The target was a rhodanese domain-containing protein from Galdieria.

Target sequence: MSVEVVPPKEAQKRVQKEGWKFLDVRTTEEYNQGHPSGSRCIPYMIKEGGEMKPNSSFLSEVRKVFQPSDKILISCQSGRRSSMAAKALKEAGYSQVADVDGGFSKWCSEQLDIEK

Starting antibody Fv, numbered sequentially along each chain: VH: DVQLVESGGGLVQPGGSRKLSCSASGFTFDVSFMHWVRQAPEKGLEWVAYIRPGGSSKYYADTVKGRFTISRDDPKNTLFLQMTSLRSEDTAMYYCVRESGISDDMLLEFWGQGTTLTVSS VL: DIVMTQATSSVPVTPGESVSISCRSSKSLYEIFRGDQLYWFLQRPGQSPQLLIYRASIRISGVPDRFSGSGSGTAFTLTISRLEAEDVGVYYCMQALEVPITFGAGTKLELK

The two are predicted to dock like this:
Amino acid sequence: MSVEVVPPKEAQKRVQKEGWKFLDVRTTEEYNQGHPSGSRCIPYMIKEGGEMKPNSSFLSEVRKVFQPSDKILISCQSGRRSSMAAKALKEAGYSQVADVDGGFSKWCSEQLDIEK
Amino acid sequence: DVQLVESGGGLVQPGGSRKLSCSASGFTFDVSFMHWVRQAPEKGLEWVAYIRPGGSSKYYADTVKGRFTISRDDPKNTLFLQMTSLRSEDTAMYYCVRESGISDDMLLEFWGQGTTLTVSS
Amino acid sequence: DIVMTQATSSVPVTPGESVSISCRSSKSLYEIFRGDQLYWFLQRPGQSPQLLIYRASIRISGVPDRFSGSGSGTAFTLTISRLEAEDVGVYYCMQALEVPITFGAGTKLELK
Repeated sequence: MSVEVVPPKEAQKRVQKEGWKFLDVRTTEEYNQGHPSGSRCIPYMIKEGGEMKPNSSFLSEVRKVFQPSDKILISCQSGRRSSMAAKALKEAGYSQVADVDGGFSKWCSEQLDIEK
Repeated sequence: DVQLVESGGGLVQPGGSRKLSCSASGFTFDVSFMHWVRQAPEKGLEWVAYIRPGGSSKYYADTVKGRFTISRDDPKNTLFLQMTSLRSEDTAMYYCVRESGISDDMLLEFWGQGTTLTVSS
Repeated sequence: DIVMTQATSSVPVTPGESVSISCRSSKSLYEIFRGDQLYWFLQRPGQSPQLLIYRASIRISGVPDRFSGSGSGTAFTLTISRLEAEDVGVYYCMQALEVPITFGAGTKLELK
């Protein structure tokens, strides 16, 4: 089951003009230091005791905010966490999921809109 | 246990072609970023290419761009490196490498034993 | 391309001593959210490379605390305190800030 992968400029266009919602799966600490404009944070991994561990509440938190019919862009810092999160969403019945290639690092290098 | 087994090396003439394979097991291959890294007998490590899950994005070292193609067959847990226009400087041990992928860092943590390619007239 | 320079190619060592290995990059490796994109590897004789350190200073799980990384920007050091015989091999630094990913030429530690 493959997940669509899109460049950051296409992701921004989908959020701004095509009704896509934007999920940042980085930690809340990373998100609060800066994130793609229009994104909402639900961490895929959480930092406990200096280690990154799976967020066991990830899917339940997503279900509180996102309907399975929603069009959802998913991003992390470089695309590693978001590729796993996107697969988890597809397996959970979210049919319109796209992963942002290169994550927030590439987003910033392309000088796209950010918020704090 | 993570296992990565490379195959397909051997002797090839300059200008020739060869396809390397890496058989993977012990992890979820279809969400893993995968790399090829090589090591010539007189040189250190040289990164060759990586490919994201699903294969939609591929990246290459300048020394191999245009001659090498990285690809993957996710249902078969197999990574490939198609090499063409081979040169003597491509002679190396070729390693299949899996990222651990837990922190968005490029953690080149799991390496195969390698397969040796010799390009010689 | 970012050039990674390990100026010393070989260092003779004795178990128990402390040794430092330097690595320089032609460009700052700092990235605002992930820090310095600098990695250290050890390749023991006859073995595949082993990742030791990421983000210049963070040890991979299972790597002994006698290995420590330091430095920032363009200058980095791997220090091995109380060196053990199994620590011999070739040490490589690697940058992953941008493609192409590049390694230093390696620094070999060998017993006197």

All structures and binding outcomes here were computed, and none was checked by experiment.

The first variant combined heavy-chain Y50->D/S57->N/Y59->W. Y50 had grazed target R80, while S57 and Y59 hydrogen-bonded to target D101. It was predicted to bind worse than the starting design, which remained the parent. No reliable complex emerged, but removing both hydroxyl groups serving that carboxylate may have contributed.

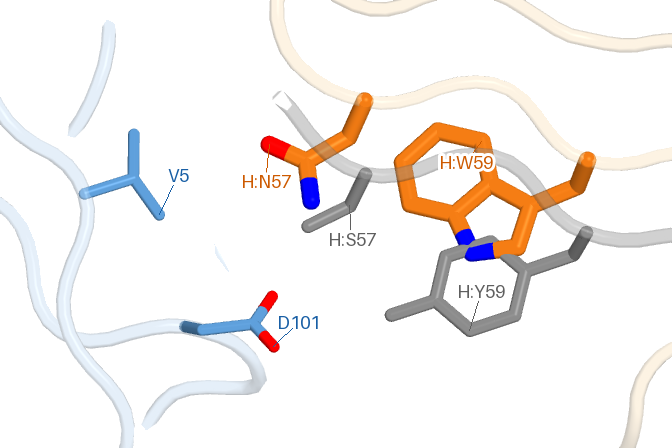
Heavy-chain S57->N/Y59->W near target V5 and D101, with old side chains gray, new ones orange and target residues blue. Only one of the repeated predictions is pictured each time, with dashes for its possible hydrogen bonds; a bond that most other predictions lack is treated as absent in the text.

Next came heavy-chain S56->R/G101->D/D104->L. S56 had rested against target V5, and G101 had brushed target M84. D104 had nestled into the target's C76–R81 loop, hydrogen-bonding to its backbone and to S78 and forming a salt bridge with R81. The result was a large predicted loss, with no dependable pose. Leucine's side chain can make none of those polar bonds, so that swap was the likeliest culprit.

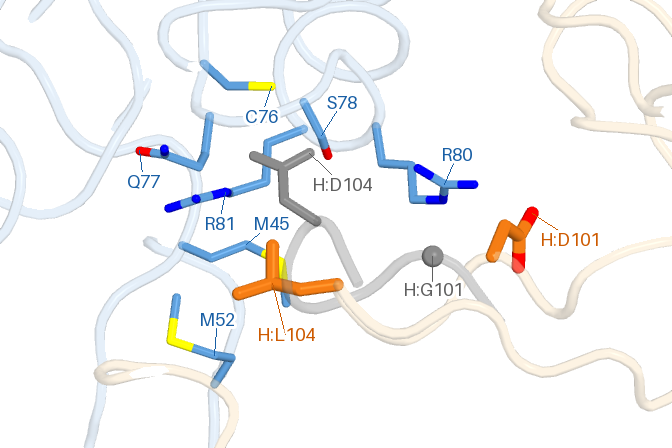
Heavy-chain G101->D/D104->L with target M45, M52 and the C76–R81 loop.

Heavy-chain D30->N/M106->F was paired with light-chain E31->R. D30 had formed a salt bridge with target K87, M106 had skimmed target R80, and E31 had hydrogen-bonded to target S105. This was predicted to impair binding severely, and the antibody could not be placed reliably. Trading two acids for an amide and a base probably suited this arginine- and lysine-rich site poorly.

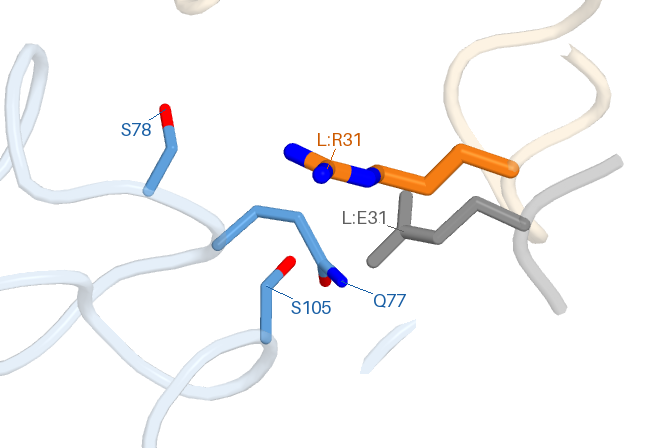
Light-chain E31->R near target Q77, S78 and S105.

Another variant joined heavy-chain S103->E with light-chain E31->K, replacing a faint contact with target R81 and the hydrogen bond to target S105. It was expected to be a weaker binder. E103 reached target M52, but K31 only brushed S105, and heavy-chain D104 lost some contacts with target Q77 and S78. Those losses apparently outweighed the new contact.

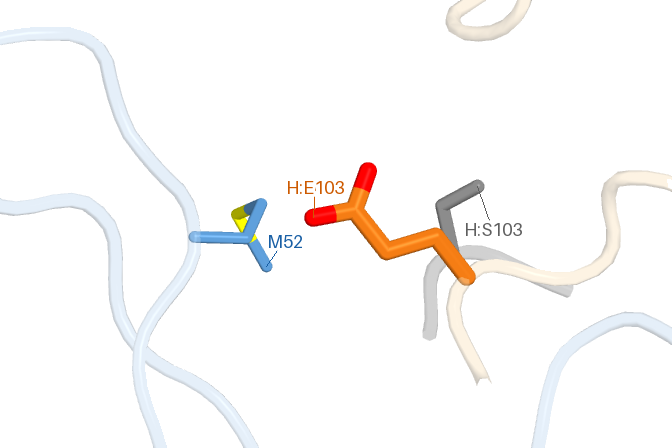
Heavy-chain S103->E beside target M52.

Heavy-chain D30->T was then combined with light-chain E31->F/F33->Y. D30 and E31 had bonded to target K87 and S105 respectively, and F33 had lain against target Q33, Q77 and F104. The outcome was a predicted loss. On the target, Y33 hydrogen-bonded to Q33 and F31 leaned on Q77, but T30 hardly reached K87. The new contacts seemingly did not repay the polar bonds given up.

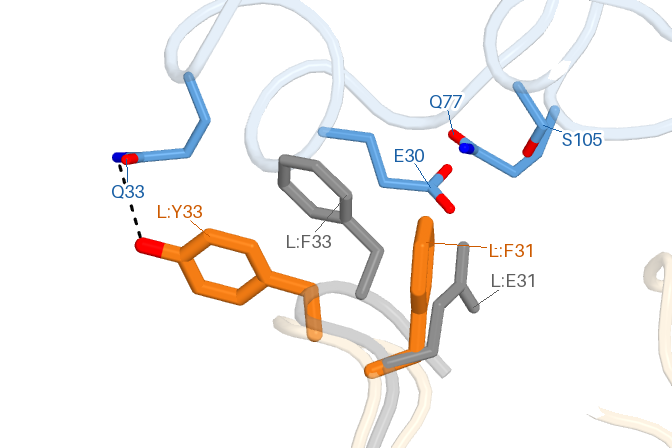
Light-chain E31->F/F33->Y near target E30, Q33, Q77 and S105, with the old binder overlaid on the new pose.

Heavy-chain G101->S and light-chain F33->N altered the slight contact with target M84 and the ring lying against target Q33, Q77 and F104. The pair was predicted to be tolerated, with little change, and the starting design stayed the parent. S101 settled against M84, N33 made only glancing contacts, and heavy-chain D104 lost a hydrogen bond to target S78. The ring appeared dispensable, though gains and losses may have cancelled.

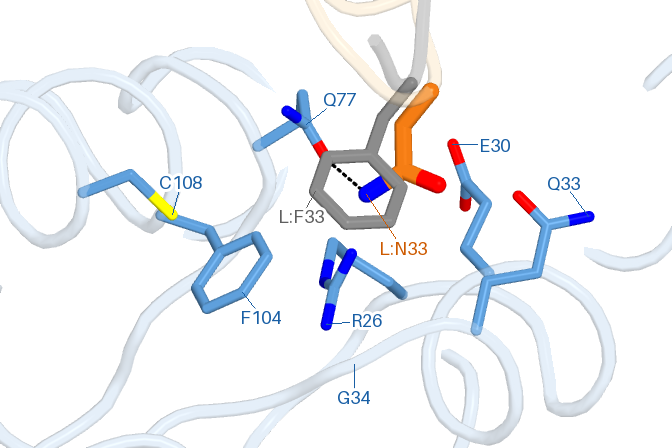
Light-chain F33->N among target R26, E30, Q33, Q77 and F104.

In heavy-chain T28->Q/V31->D/E99->Q, T28 had been just within reach of target K87, V31 had sat against target M84 and K87, and E99 had formed a salt bridge with target R80. The swaps were predicted to be highly damaging and gave no trustworthy complex. Neutralizing R80's partner and putting a charge beside methionine were both plausible causes.

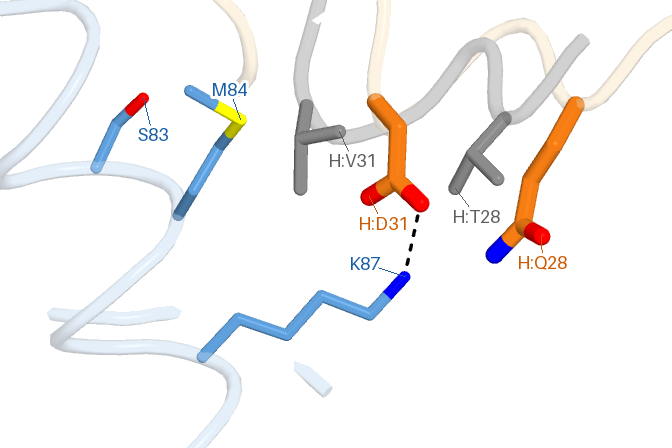
Heavy-chain T28->Q/V31->D near target S83, M84 and K87.

Heavy-chain P53->Q/M106->I changed two residues that had only grazed the target, at S83 and R80 respectively. This variant was predicted to bind worse. Both new side chains made fuller contact with those same partners, so the contacts did not explain the result.

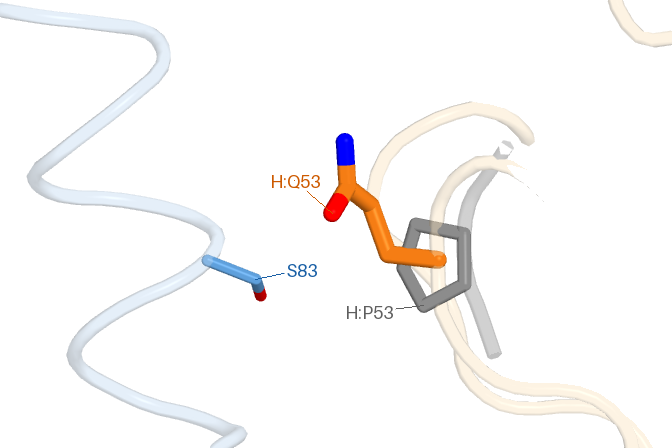
Heavy-chain P53->Q beside target S83.

Light-chain F33->N returned, now with heavy-chain S103->N. F33 had contacted target Q33, Q77 and F104, and S103 had brushed target R81. This brought a predicted gain, and the variant became the parent. N103 lay against target M52, while N33 again touched the target only lightly. Since F33->N had made little difference alongside G101->S, N103 may have helped by reaching M52 without costing heavy-chain D104 any bonds, though neither swap was tested alone.

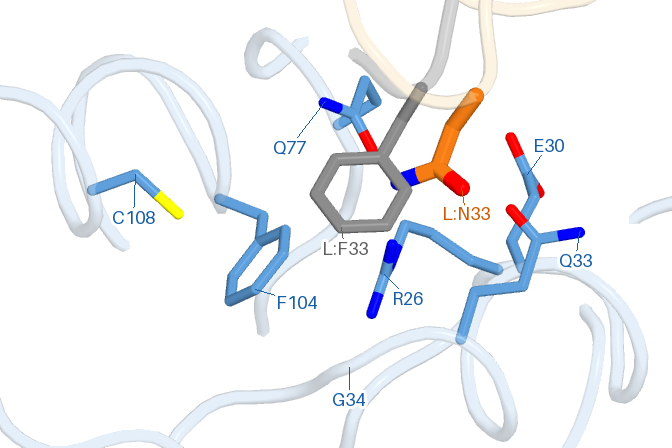
Light-chain F33->N with target R26, E30, Q33, Q77 and F104.

On this parent, heavy-chain D104->T was combined with light-chain N33->H. D104 had bonded throughout target Q77–R81, whereas N33 had only skimmed target Q33 and nearby residues. A much weaker binder was expected, and its placement was uncertain. Threonine is polar but uncharged, and probably could not replace a carboxylate gripping both backbone and arginine.

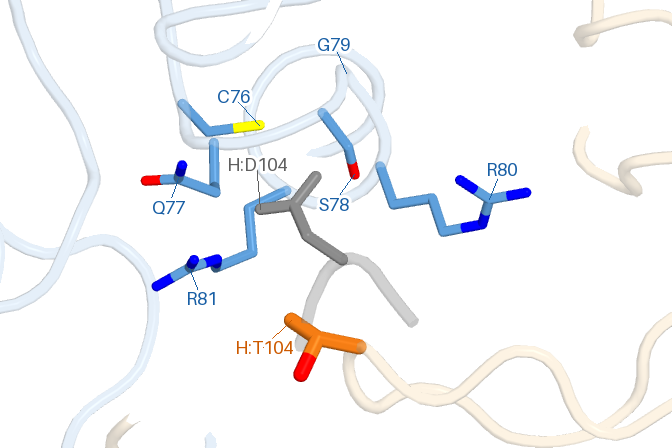
Heavy-chain D104->T at the target's C76–R81 loop.

Heavy-chain F33->I/Y59->F/M106->I followed. F33 had lain against target G79 and R80, Y59 had hydrogen-bonded to target D101, and M106 had grazed target R80. The predicted loss was large, with no reliable pose. Phenylalanine at 59 lacked the bonding hydroxyl, and isoleucine at 33 lacked a flat face for the arginine; either could have mattered.

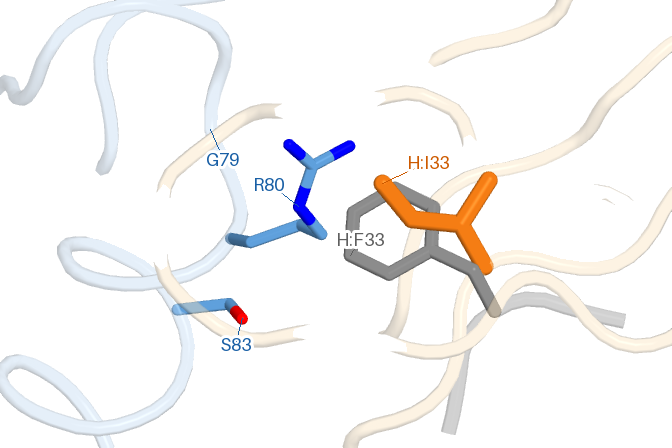
Heavy-chain F33->I near target G79, R80 and S83.

Heavy-chain S57->V came with light-chain R34->Y. S57 had hydrogen-bonded to target D101, and R34 had rested on target Q77. Together they were predicted to improve binding, and both entered the parent. V57 took over the contact with target V5 from heavy-chain S56, Y34 kept Q77, and light-chain N33 settled against target Q33. The serine's bond thus seemed expendable. Pairing two valines may have helped, as may removing a positive charge near target R81.

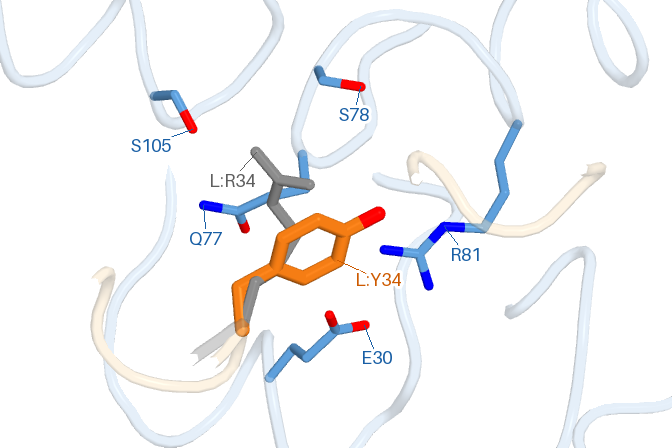
Light-chain R34->Y among target E30, Q77, S78, R81 and S105.

The next variant carried heavy-chain F33->M/R52->M. F33 had pressed against target R80, while R52 had touched target V5 and formed salt bridges with target D99 and D101. It was predicted to bind far worse and yielded no dependable complex. Methionine supplies neither a ring nor a charge, and leaving two target acids without their arginine was probably costly.

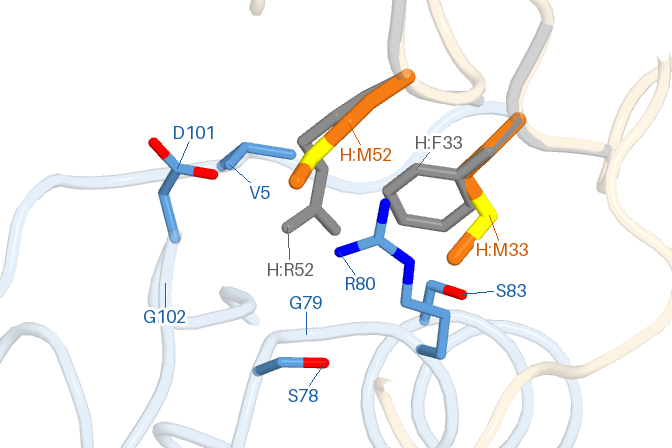
Heavy-chain F33->M/R52->M near target V5, R80 and D101, with the variant overlaid on the earlier design's pose.

Heavy-chain F33->Q/P53->Y/V57->W replaced the ring on target R80, the proline grazing target S83 and the valine against target V5. This was predicted to impair binding greatly. Without a reliable pose the cause stayed unclear, but the ring at 33 was again missing, and two bulky aromatics may have crowded CDR-H2.

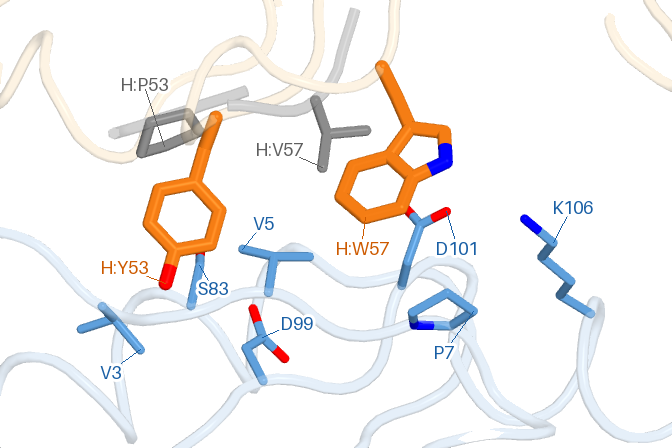
Heavy-chain P53->Y/V57->W near target V5, S83, D99 and D101.

In heavy-chain D30->S/N103->S/D104->W, the old residues had supplied the salt bridge to target K87, the contact with target M52 and the bonds within the target's C76–R81 loop. The swaps were predicted to be severely damaging, and no convincing pose was found. Tryptophan was probably too large for that loop, besides lacking aspartate's charge.

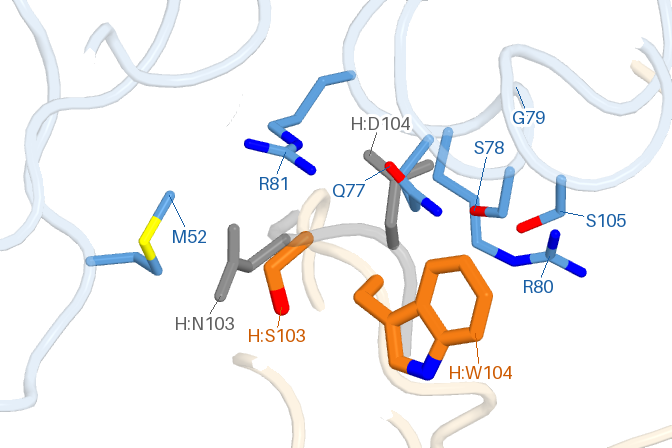
Heavy-chain N103->S/D104->W with target M52 and Q77–R81.

Heavy-chain S32->A/G101->I/N103->D changed two residues with no steady target contact, along with the asparagine against target M52. It was expected to be a stronger binder than the parent and replaced it. A32 still made no lasting contact, I101 lay against target R80 and M84, and D103 kept M52 while adding a salt bridge to target R81. Heavy-chain I102 lost target M45, and D104 lost its bond to the backbone of target R80. The added nonpolar contact and charge pairing plausibly outweighed these losses, though their shares were unknown.

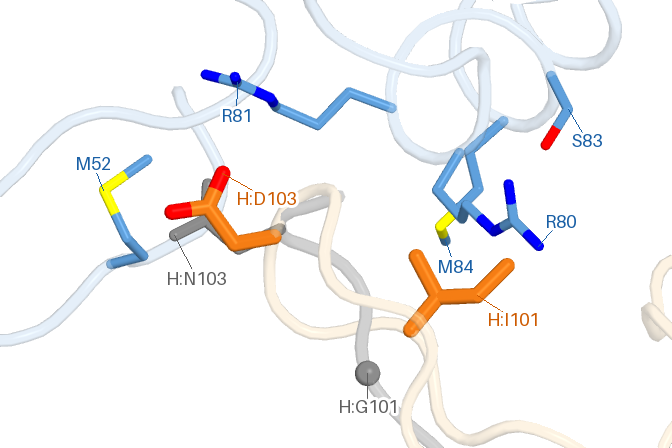
Heavy-chain G101->I/N103->D with target M52, R80, R81 and M84.

That variant was the best overall, with a confidently modelled interface and far better predicted binding than the start. It carried heavy-chain S32->A/S57->V/G101->I/S103->D and light-chain F33->N/R34->Y.

Final sequence: VH: DVQLVESGGGLVQPGGSRKLSCSASGFTFDVAFMHWVRQAPEKGLEWVAYIRPGGSVKYYADTVKGRFTISRDDPKNTLFLQMTSLRSEDTAMYYCVRESIIDDDMLLEFWGQGTTLTVSS VL: DIVMTQATSSVPVTPGESVSISCRSSKSLYEINYGDQLYWFLQRPGQSPQLLIYRASIRISGVPDRFSGSGSGTAFTLTISRLEAEDVGVYYCMQALEVPITFGAGTKLELK

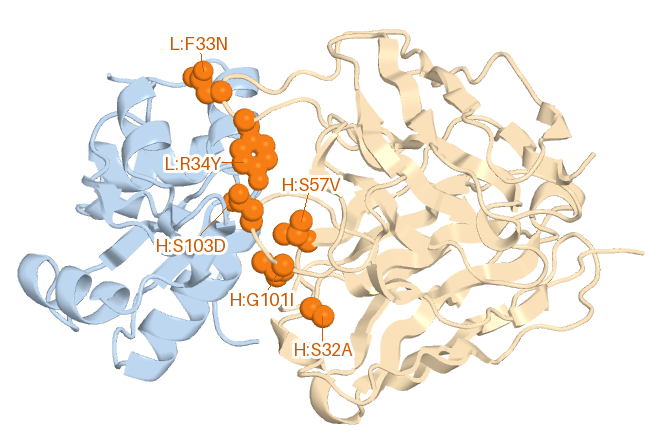
The final complex, with the target pale blue, the binder pale orange and side chains that differ from the start as orange spheres.

The predictions favored a binder built around the target's C76–R81 loop, with aspartate at heavy-chain 104 bonding to the backbone, S78 and R81. Around it, heavy-chain acids met target arginines, D103 pairing with R81 and E99 with R80, while heavy-chain F33 also lay against R80. The target's acidic patch called for the opposite charge, with heavy-chain R52 bridging D99 and D101 and the hydroxyl of heavy-chain Y59 bonding to D101. Aliphatic side chains at heavy-chain 57, 101 and 31 suited target V5, M84 and K87 respectively. On the light chain, E31 bonded to target Q77 and S105, while neutral N33 and Y34 covered target Q33 and Q77.

Because swaps always came in groups, the cautions are inferences. The predictions argued most strongly against replacing heavy-chain D104 or F33, and also disfavored removing the charge of heavy-chain R52 or E99, losing the hydroxyl of heavy-chain Y59, or putting a basic or aromatic residue at light-chain 31. Variants lacking heavy-chain D30 or P53 also had weaker predicted binding, although neither residue made a firm contact in the final model.